# Mutating a minibinder against a glutathione S-transferase

The target is a glutathione S-transferase from Thamnocephalis sphaerospora, and the sequence used here may represent one domain of the protein.

Target sequence: MTVPKDVLIYMSSYPAHGRYGAICMMLADAGVPYKQRIITHPEWAQVKSEFTTPDRTPYGALPTLKIDGKLYSQFLPIMRYLARRLGHFDGKSIEDAFLVDAVADLTIDWFNELVRDLYLNKDPAVQEKFINELQPRYASALDSYLGQDTSGPYLLGEVLTYTDLFIYTTTQDSPGFLVDKYPNISALVQAVESRSSLTDYLAEFKRRKEQSSATH

The binder is a 93-residue miniprotein that meets the target with three helices.

Starting binder sequence: MELEIEDIYPGDDGRIYVEVTVDDDGEESEKIYSFSEIDYDVIWDLAQLSSDDDDDDDDEAFEDVLLSFLLAQLNGDGVITSEDVYQYFFRFI

Modelled complex:
């Protein structure tokens, strides 16, 4: 196991945790330094070729990380790679790794639908269907998974996983989400926010979000 | 390849039309895109949310994001759908 060096995260400036936030929180919790490069939409057209390599990243998309001069793309593969490389965040057994993986897949389904129906759509009927029908189904399923191990607030009990971080960012990025309706999700959120390793990330995110809202 | 907005106007069909000049290494052509009002407003809002530069006005931020999006849609038929908007902007979130 080797600690990553020279980690650079290519990200956008939107006032949400997003997929980038989950990666940043994982690195911060592991004590791994990283740098951020914010890529604007005009810049993306100019720099996209830097992210396109035939052998590793032929699609050339975000999110992308550069670690020790190599490019890594695709959000959940990046999280799994970092977890395995650090020796933390994905459980100890094949069964634990499967559970972390499966719940991450459910969480990405929620995140994708959240983005499609709330962020990238203003049709009230689409938004209302997501809020009243789709989101409660995702949240109820995640709350049930989190309730299976009562030894702590995380999916595997006392040990933080990359899936816990992605549940955190997804719930916090959902406007008007009623986290208090879901006791196990609520406990996870409070536990994540109580981690001293994440204080700087969360403070910076709060400042960024407040500044974005103030310019409207 | 570079795009420049020439005109933006509402059509009789309730869609918003955007006319651009396409400059491909000195070879100019024109393309017309159309949007639903909803999709156009989504792009406007996203442009404002992604801008951190105090020197940008609202119109400059919007034009930058719109042109980047339209360049990505160059090979299509010009009739922008909600799926086109989702597939482009999702990568940044």
């Amino acid at each position: 196991m080797t600690v990553p060096k020279d980690v650079l995260i290519y990200m956008s400036s939107y006032p949400a945790h997003g997929r980038y936030g989950a990666i940043c929180m994982m690195l911060a919790d592991a004590g791994v330094p990283y740098k951020q490069r914010i890529i604007t939409h005009p810049e993306w057209a100019q720099v996209k070729s830097e992210f396109t390599t035939p052998d590793r990243t032929p699609y050339g998309a975000l999110p992308t990380l550069k670690i020790d001069g190599k490019l890594y793309s695709q959000f959940l593969p990046i999280m799994r790679y970092l977890a395995r490389r650090l020796g933390h965040f994905d459980g100890k057994s094949i069964e634990d790794a499967f559970l972390v993986d499966a719940v991450a897949d459910l969480t990405i389904d929620w995140f994708n639908e959240l983005v499609r129906d709330l962020y990238l759509n203003k049709d009230p009927a689409v938004q209302e269907k997501f809020i009243n029908e789709l989101q409660p189904r995702y949240a109820s399923a995640l709350d049930s998974y989190l309730g299976q191990d009562t030894s702590g607030p995380y999916l595997l009990g006392e040990v933080l996983t990359y899936t816990d971080l992605f549940i955190y960012t997804t719930t916090q990025d959902s406007p008007g989400f009623l986290v208090d309706k879901y006791p196990n999700i609520s406990a996870l959120v409070q536990a994540v926010e109580s981690r001293s390793s994440l204080t700087d990330y969360l403070a910076e995110f709060k400042r960024r979000k407040e500044q974005s809202s103030a310019t409207h | 390849m570079e795009l420049e907005i020439e005109d933006i106007y509402p059509g009789d069909d309730g869609r918003i039309y955007v006319e651009v000049t396409v400059d491909d290494d000195g070879e100019e052509s024109e393309k017309i895109y159309s949007f639903s009002e909803i999709d156009y407003d989504v792009i406007w809002d996203l442009a404002q949310l992604s801008s951190d530069d105090d020197d940008d006005d609202d119109d400059e931020a919007f034009e930058d994001v719109l042109l980047s999006f339209l360049l990505a849609q160059l090979n299509g038929d010009g009739v922008i759908t909600s799926e086109d908007v989702y597939q482009y902007f999702f990568r940044f979130i």

The site on the target combines loops and helices. The stretch from Ser12 to Tyr20 offers hydroxyl groups, aromatic rings and backbone hydrogen-bonding partners. His41, Trp44 and Leu62 provide surfaces for packing, as do Phe111, Val115 and Leu120, while Arg116 and Lys122 supply positive charge.

All structures here are computed, and each change in binding is a prediction that no measurement has confirmed. Every mutant is compared with the parent sequence, the best design up to that point, which at first is the starting binder.

## I93D

Binding with I93D is predicted to worsen sharply. In the parent sequence, Ile93 is the binder's last residue. It forms a backbone-to-backbone hydrogen bond with target Arg19 and rests its side chain on target Val115.

The mutant cannot be placed on the target with confidence, so its contacts are unknown. A likely explanation is that aspartate puts a charge against a nonpolar surface, where it must give up water for little in return. Ile93 stays.

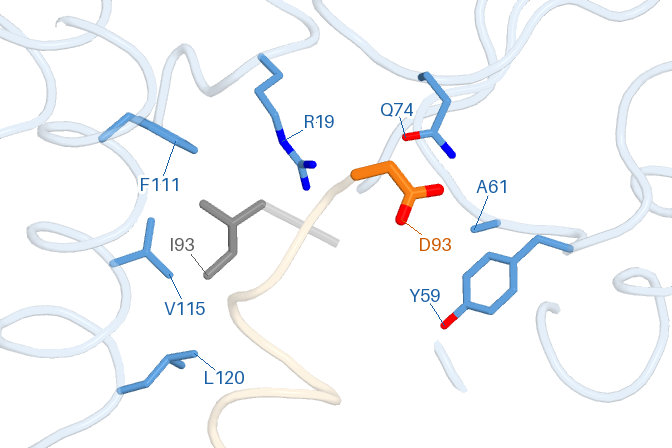
I93D laid onto the parent's pose near target Arg19, Phe111 and Val115, with the old side chain in gray, the new one in orange and target residues in blue. Dashes in these pictures mark polar contacts in a single prediction; the text follows the consensus of the predictions, so the two can differ.

## D45Q

Once D45Q is introduced, the design is predicted to become a weaker binder. Asp45, in the binder's first helix, forms a salt bridge with target Lys122. Gln45 still lies against that lysine but has no charge to pair with it.

Binder Ile93 picks up a contact with target Tyr14, which apparently does not make up for the lost ion pair. The mutation is discarded.

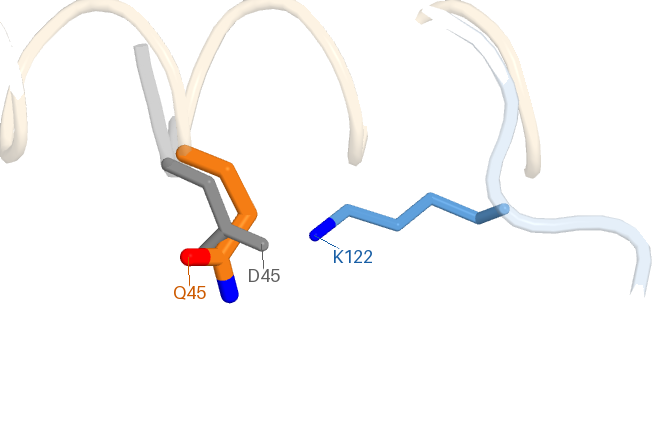
D45Q with target Lys122.

## F89M

The modelled interaction between the target and the F89M variant suffers greatly. Phe89, in the binder's third helix, packs against target His41 and Leu120. With methionine, no reliable pose emerges.

Both side chains are hydrophobic, so that property alone seems insufficient. A flat, rigid ring probably fills the space between these target residues better than a flexible chain does. Phe89 is retained.

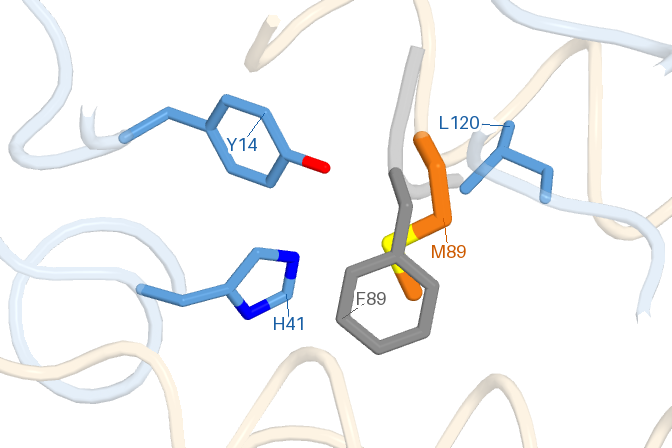
F89M with target Tyr14, His41 and Leu120.

## L46R

The L46R change seems to hurt predicted binding severely. Leu46, in the binder's first helix, sits against target Tyr14 and Leu120, and the mutant has no dependable binding geometry.

Arginine may be too long for this space. It also brings a positive charge, costly to bury, to a part of the target that already carries Lys122. The parent sequence is unchanged.

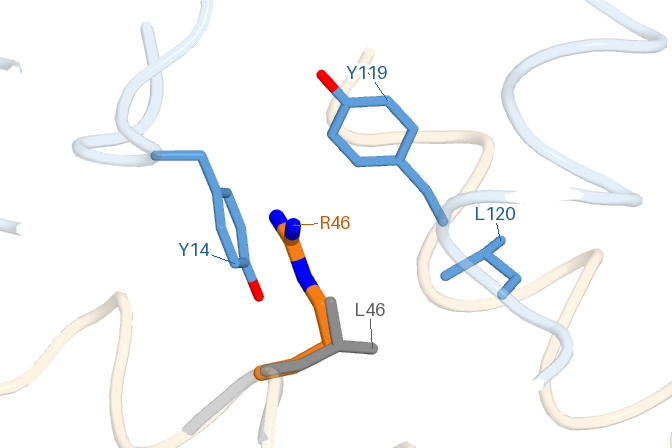
L46R laid onto the parent's pose, with target Tyr14, Tyr119 and Leu120.

## D45N

Bearing the D45N substitution, the binder is expected to bind the target less strongly. Asparagine is almost the same size and shape as aspartate, but it cannot form the salt bridge with target Lys122. The mutant's placement is uncertain, so no replacement contact can be described.

Amides of both lengths now fall short at binder position 45, which suggests that the negative charge is what matters. Asp45 stays.

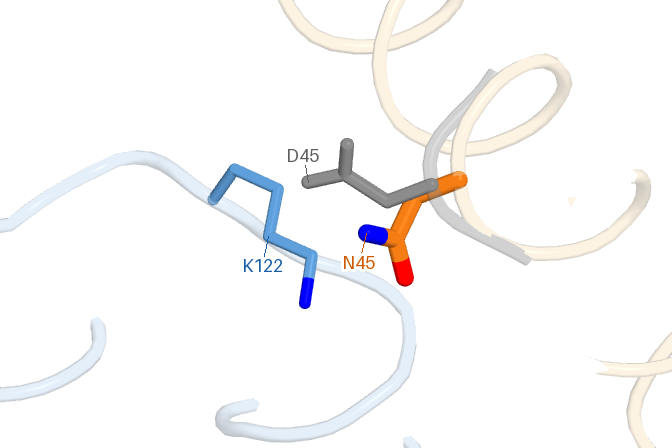
D45N with target Lys122.

## L49D and I93E

For the variant with L49D and I93E, the predicted strength of binding shrinks drastically. In the parent sequence, binder Leu49 covers target Tyr14 and Pro15, while Ile93 touches target Val115 and bonds to the Arg19 backbone. The double mutant yields no trustworthy pose.

Each mutation puts a carboxylate where a hydrocarbon side chain met a largely nonpolar surface. The result agrees with I93D, but the harm cannot be divided between the two positions. Neither mutation is kept.

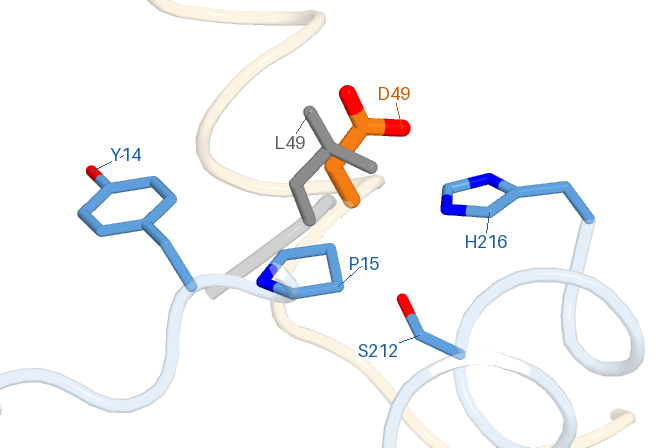
L49D laid onto the parent's pose, with target Tyr14 and Pro15.

## Y86N and F89L

Binding with Y86N and F89L together is computed to worsen greatly. Both positions lie in the binder's third helix, where Tyr86 leans on target Arg116 and Leu120, and Phe89 on target His41 and Leu120. How the mutant would sit is unresolved.

Exchanging both rings for smaller side chains plausibly strips away much of the packing around Leu120, although either mutation could be chiefly responsible. Both are set aside.

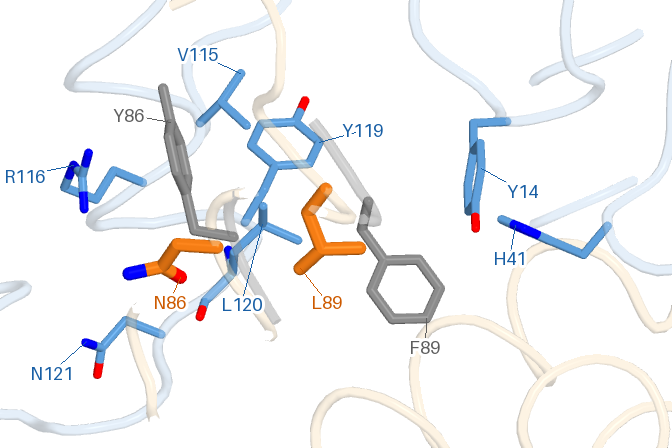
Y86N and F89L laid onto the parent's pose, with target His41, Arg116 and Leu120.

## V42G

Once V42G is introduced, the modelled design becomes a weaker binder. Val42, in the binder's first helix, nestles against the target loop of Leu120, Asn121 and Lys122. Glycine only grazes Leu120 and Lys122.

Elsewhere, binder Tyr86 gains contact with target Val115, and binder Arg91 with target Tyr59 and Ala61, but Ile93 loses its backbone bond to target Arg19. The missing side chain probably loosens the fit, and glycine also tends to destabilize helices. Val42 remains.

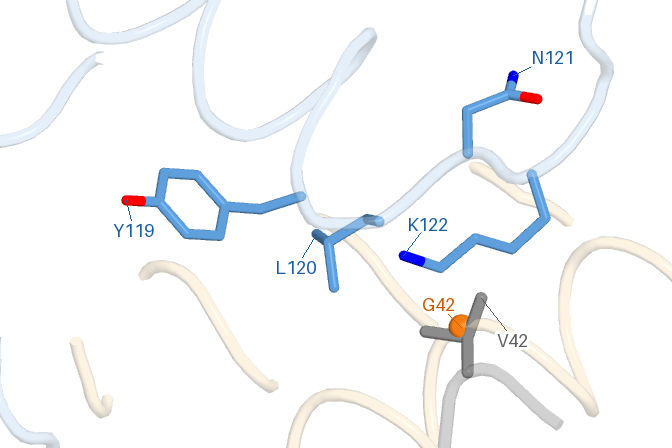
V42G with target Leu120, Asn121 and Lys122.

## Q48H

The interaction between the target and the Q48H variant is predicted to suffer. Gln48, in the binder's first helix, touches His216, the last residue of the target chain. His48 instead hydrogen-bonds to it through the binder backbone.

Binder Ile93 gains contact with target Tyr14, while binder Ser68 stops packing against target His41. These small shifts do not clearly explain the decline, and they show that a new hydrogen bond need not mean a better design. The mutation is dropped.

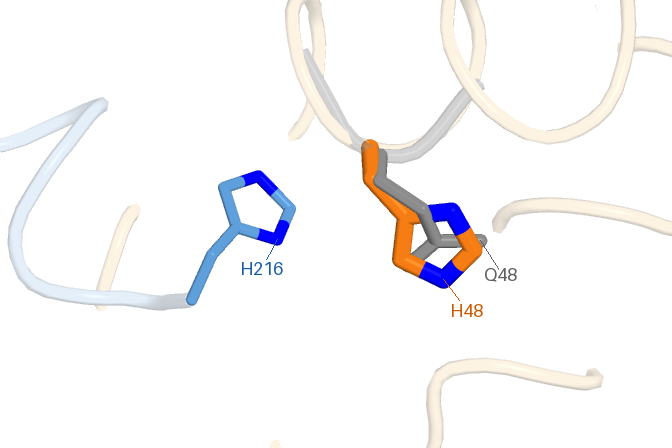
Q48H with target His216.

## L46Q

The L46Q change seems to help predicted binding. Like leucine, binder Gln46 packs against target Tyr14 and Leu120, but its amide also hydrogen-bonds to Tyr14 and to the backbone of target Tyr119.

The surroundings adjust. Binder Tyr86 gains contact with target Val115, and Ile93 with Tyr14. Binder Ser50 and Phe92 no longer pack on Tyr14, and Ser50 loses its backbone bond to target Ser13.

Set beside L46R, the result suggests that this position accepts polarity when the side chain is neutral, moderate in size and able to reach hydrogen-bonding partners. This mutant becomes the parent sequence.

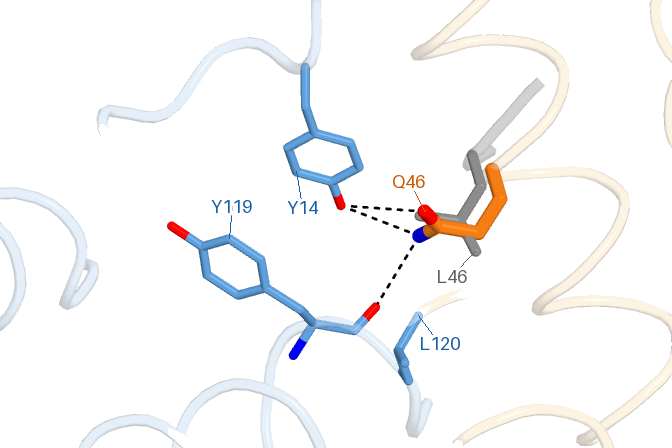
L46Q with target Tyr14, Tyr119 and Leu120.

## R91Q

Bearing the R91Q substitution, the binder is predicted to bind the target more strongly. Arg91, in the binder's third helix, packs on target Trp44 and hydrogen-bonds through its backbone to target Tyr20, but its positive charge lies close to that of target Lys48.

Gln91 preserves the Trp44 and Tyr20 contacts, packs on target Leu62 and hydrogen-bonds to the Leu62 backbone. Relief of repulsion and a closer fit probably both contribute, outweighing a lost contact between binder Ile93 and target Leu120. R91Q joins L46Q in the parent sequence.

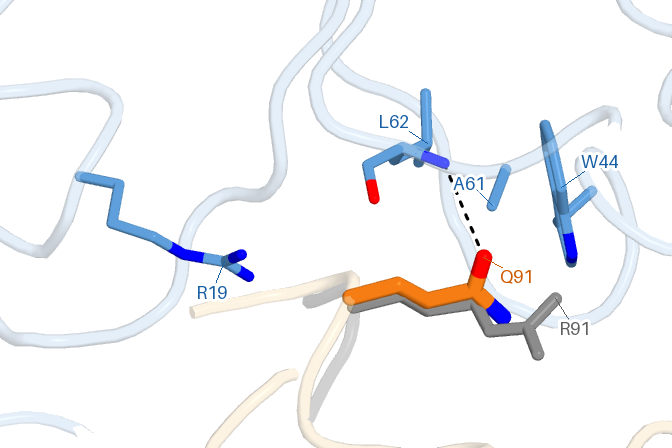
R91Q with target Arg19, Trp44, Ala61 and Leu62.

## I38N and Y86W

For the variant with I38N and Y86W, the computed strength of binding grows. Ile38, in the binder's first helix, rests on target Lys122 and Asp123. Asn38 instead hydrogen-bonds to target Asn121 and to the backbone of Lys122, which seems a good match for this polar loop.

In the third helix, Trp86 keeps the tyrosine's contacts with target Val115 and Arg116, and its larger ring also reaches target Asn112. Either mutation could account for the gain, since neither is tested alone. Both enter the parent sequence.

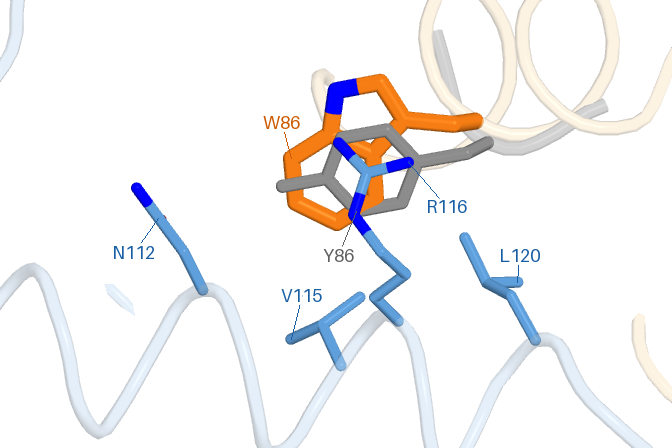
Y86W with target Asn112, Val115, Arg116 and Leu120.

## D52N and F89V

Binding with D52N and F89V is predicted to worsen sharply. Asp52, in a binder loop, packs against target Ser13 and hydrogen-bonds to it, and Asn52 keeps only the bond. Binder Val89 still touches target Leu120 but, unlike phenylalanine, does not reach His41.

The first helix also loses contacts: Asn38 and Val42 with target Asn121, and the packing of Asp45 on target Lys122. Binder Ile93 gains contact with target Phe111. Given F89M, loss of the ring is the likelier cause, though this pair of mutations cannot establish it. Neither is carried forward.

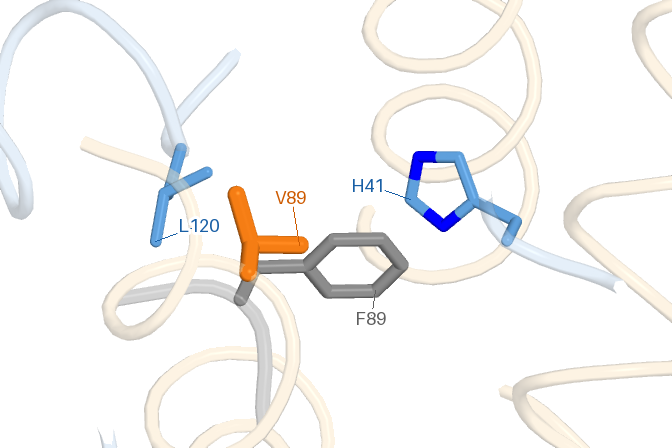
F89V with target His41 and Leu120.

## D52P

Once D52P is introduced, the design is expected to be neither a tighter nor a weaker binder. Proline gives up the hydrogen bond and packing with target Ser13 and makes no lasting contact of its own. Binder Trp86 also loses touch with target Val115.

The Ser13 contact therefore appears dispensable, which adds to the suspicion that F89V drives the preceding result. With no clear gain, the parent sequence keeps Asp52.

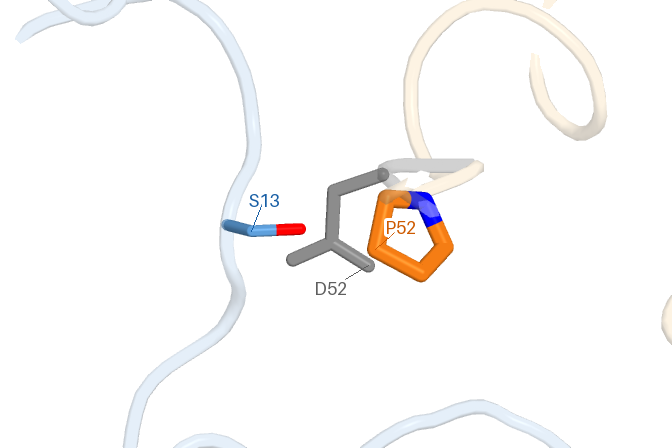
D52P with target Ser13.

## Q48V

The modelled interaction between the target and the Q48V variant is essentially unaffected. In the current parent sequence, binder Gln48 only brushes target His216. Val48 has no persistent target contact, while binder Ile93 gains one with target Tyr119.

Position 48 thus seems to contribute little directly, although Q48H shows that not every replacement is harmless. Gln48 stays.

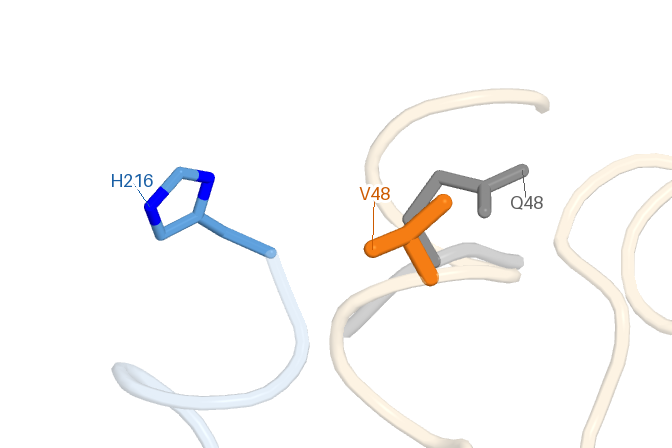
Q48V with target His216.

## The resulting design

The best design carries I38N, L46Q, Y86W and R91Q. It is predicted to bind far better than the starting binder, and its interface is modelled with confidence.

Final binder sequence: MELEIEDIYPGDDGRIYVEVTVDDDGEESEKIYSFSENDYDVIWDQAQLSSDDDDDDDDEAFEDVLLSFLLAQLNGDGVITSEDVWQYFFQFI

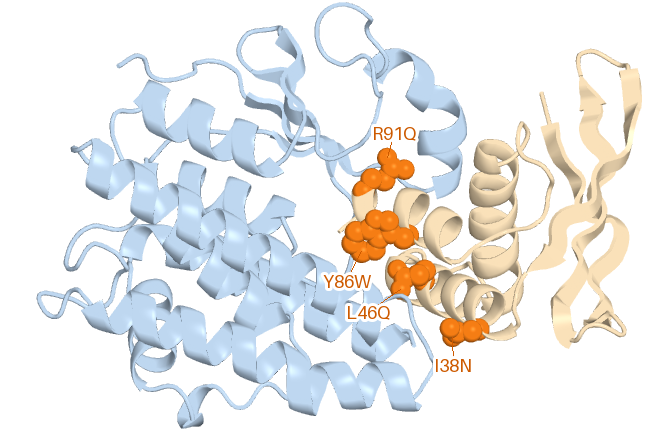
The whole final complex, with the target in pale blue, the binder in pale orange and the side chains that differ from the start as orange spheres.

## What this target wants from a binder

The predictions favor an aromatic and nonpolar surface at the binder's C-terminal end. Position 89 does best with phenylalanine spanning target His41 and Leu120, and position 93 with a hydrophobic side chain against target Val115. A large ring appears to suit position 86, although tryptophan is only assessed together with I38N. Binder Phe90 and Phe92 also pack extensively in the model, but are not tested by mutation.

Along the first helix, the predictions favor a side chain such as valine at position 42 against the target's Leu120 loop, and a negative charge at position 45 opposite target Lys122. Leucine at 49 and asparagine at 38 fit their surroundings, though the evidence for each comes from a double mutant. Neutral glutamine is preferred at positions 46 and 91, where it both packs and hydrogen-bonds to exposed target backbone. Positions 48 and 52 can lose their contacts at little predicted cost.

The computed results argue against positive charge at 46 or 91, an acidic residue at 93, a neutral amide at 45, glycine at 42, histidine at 48 and loss of the ring at 89.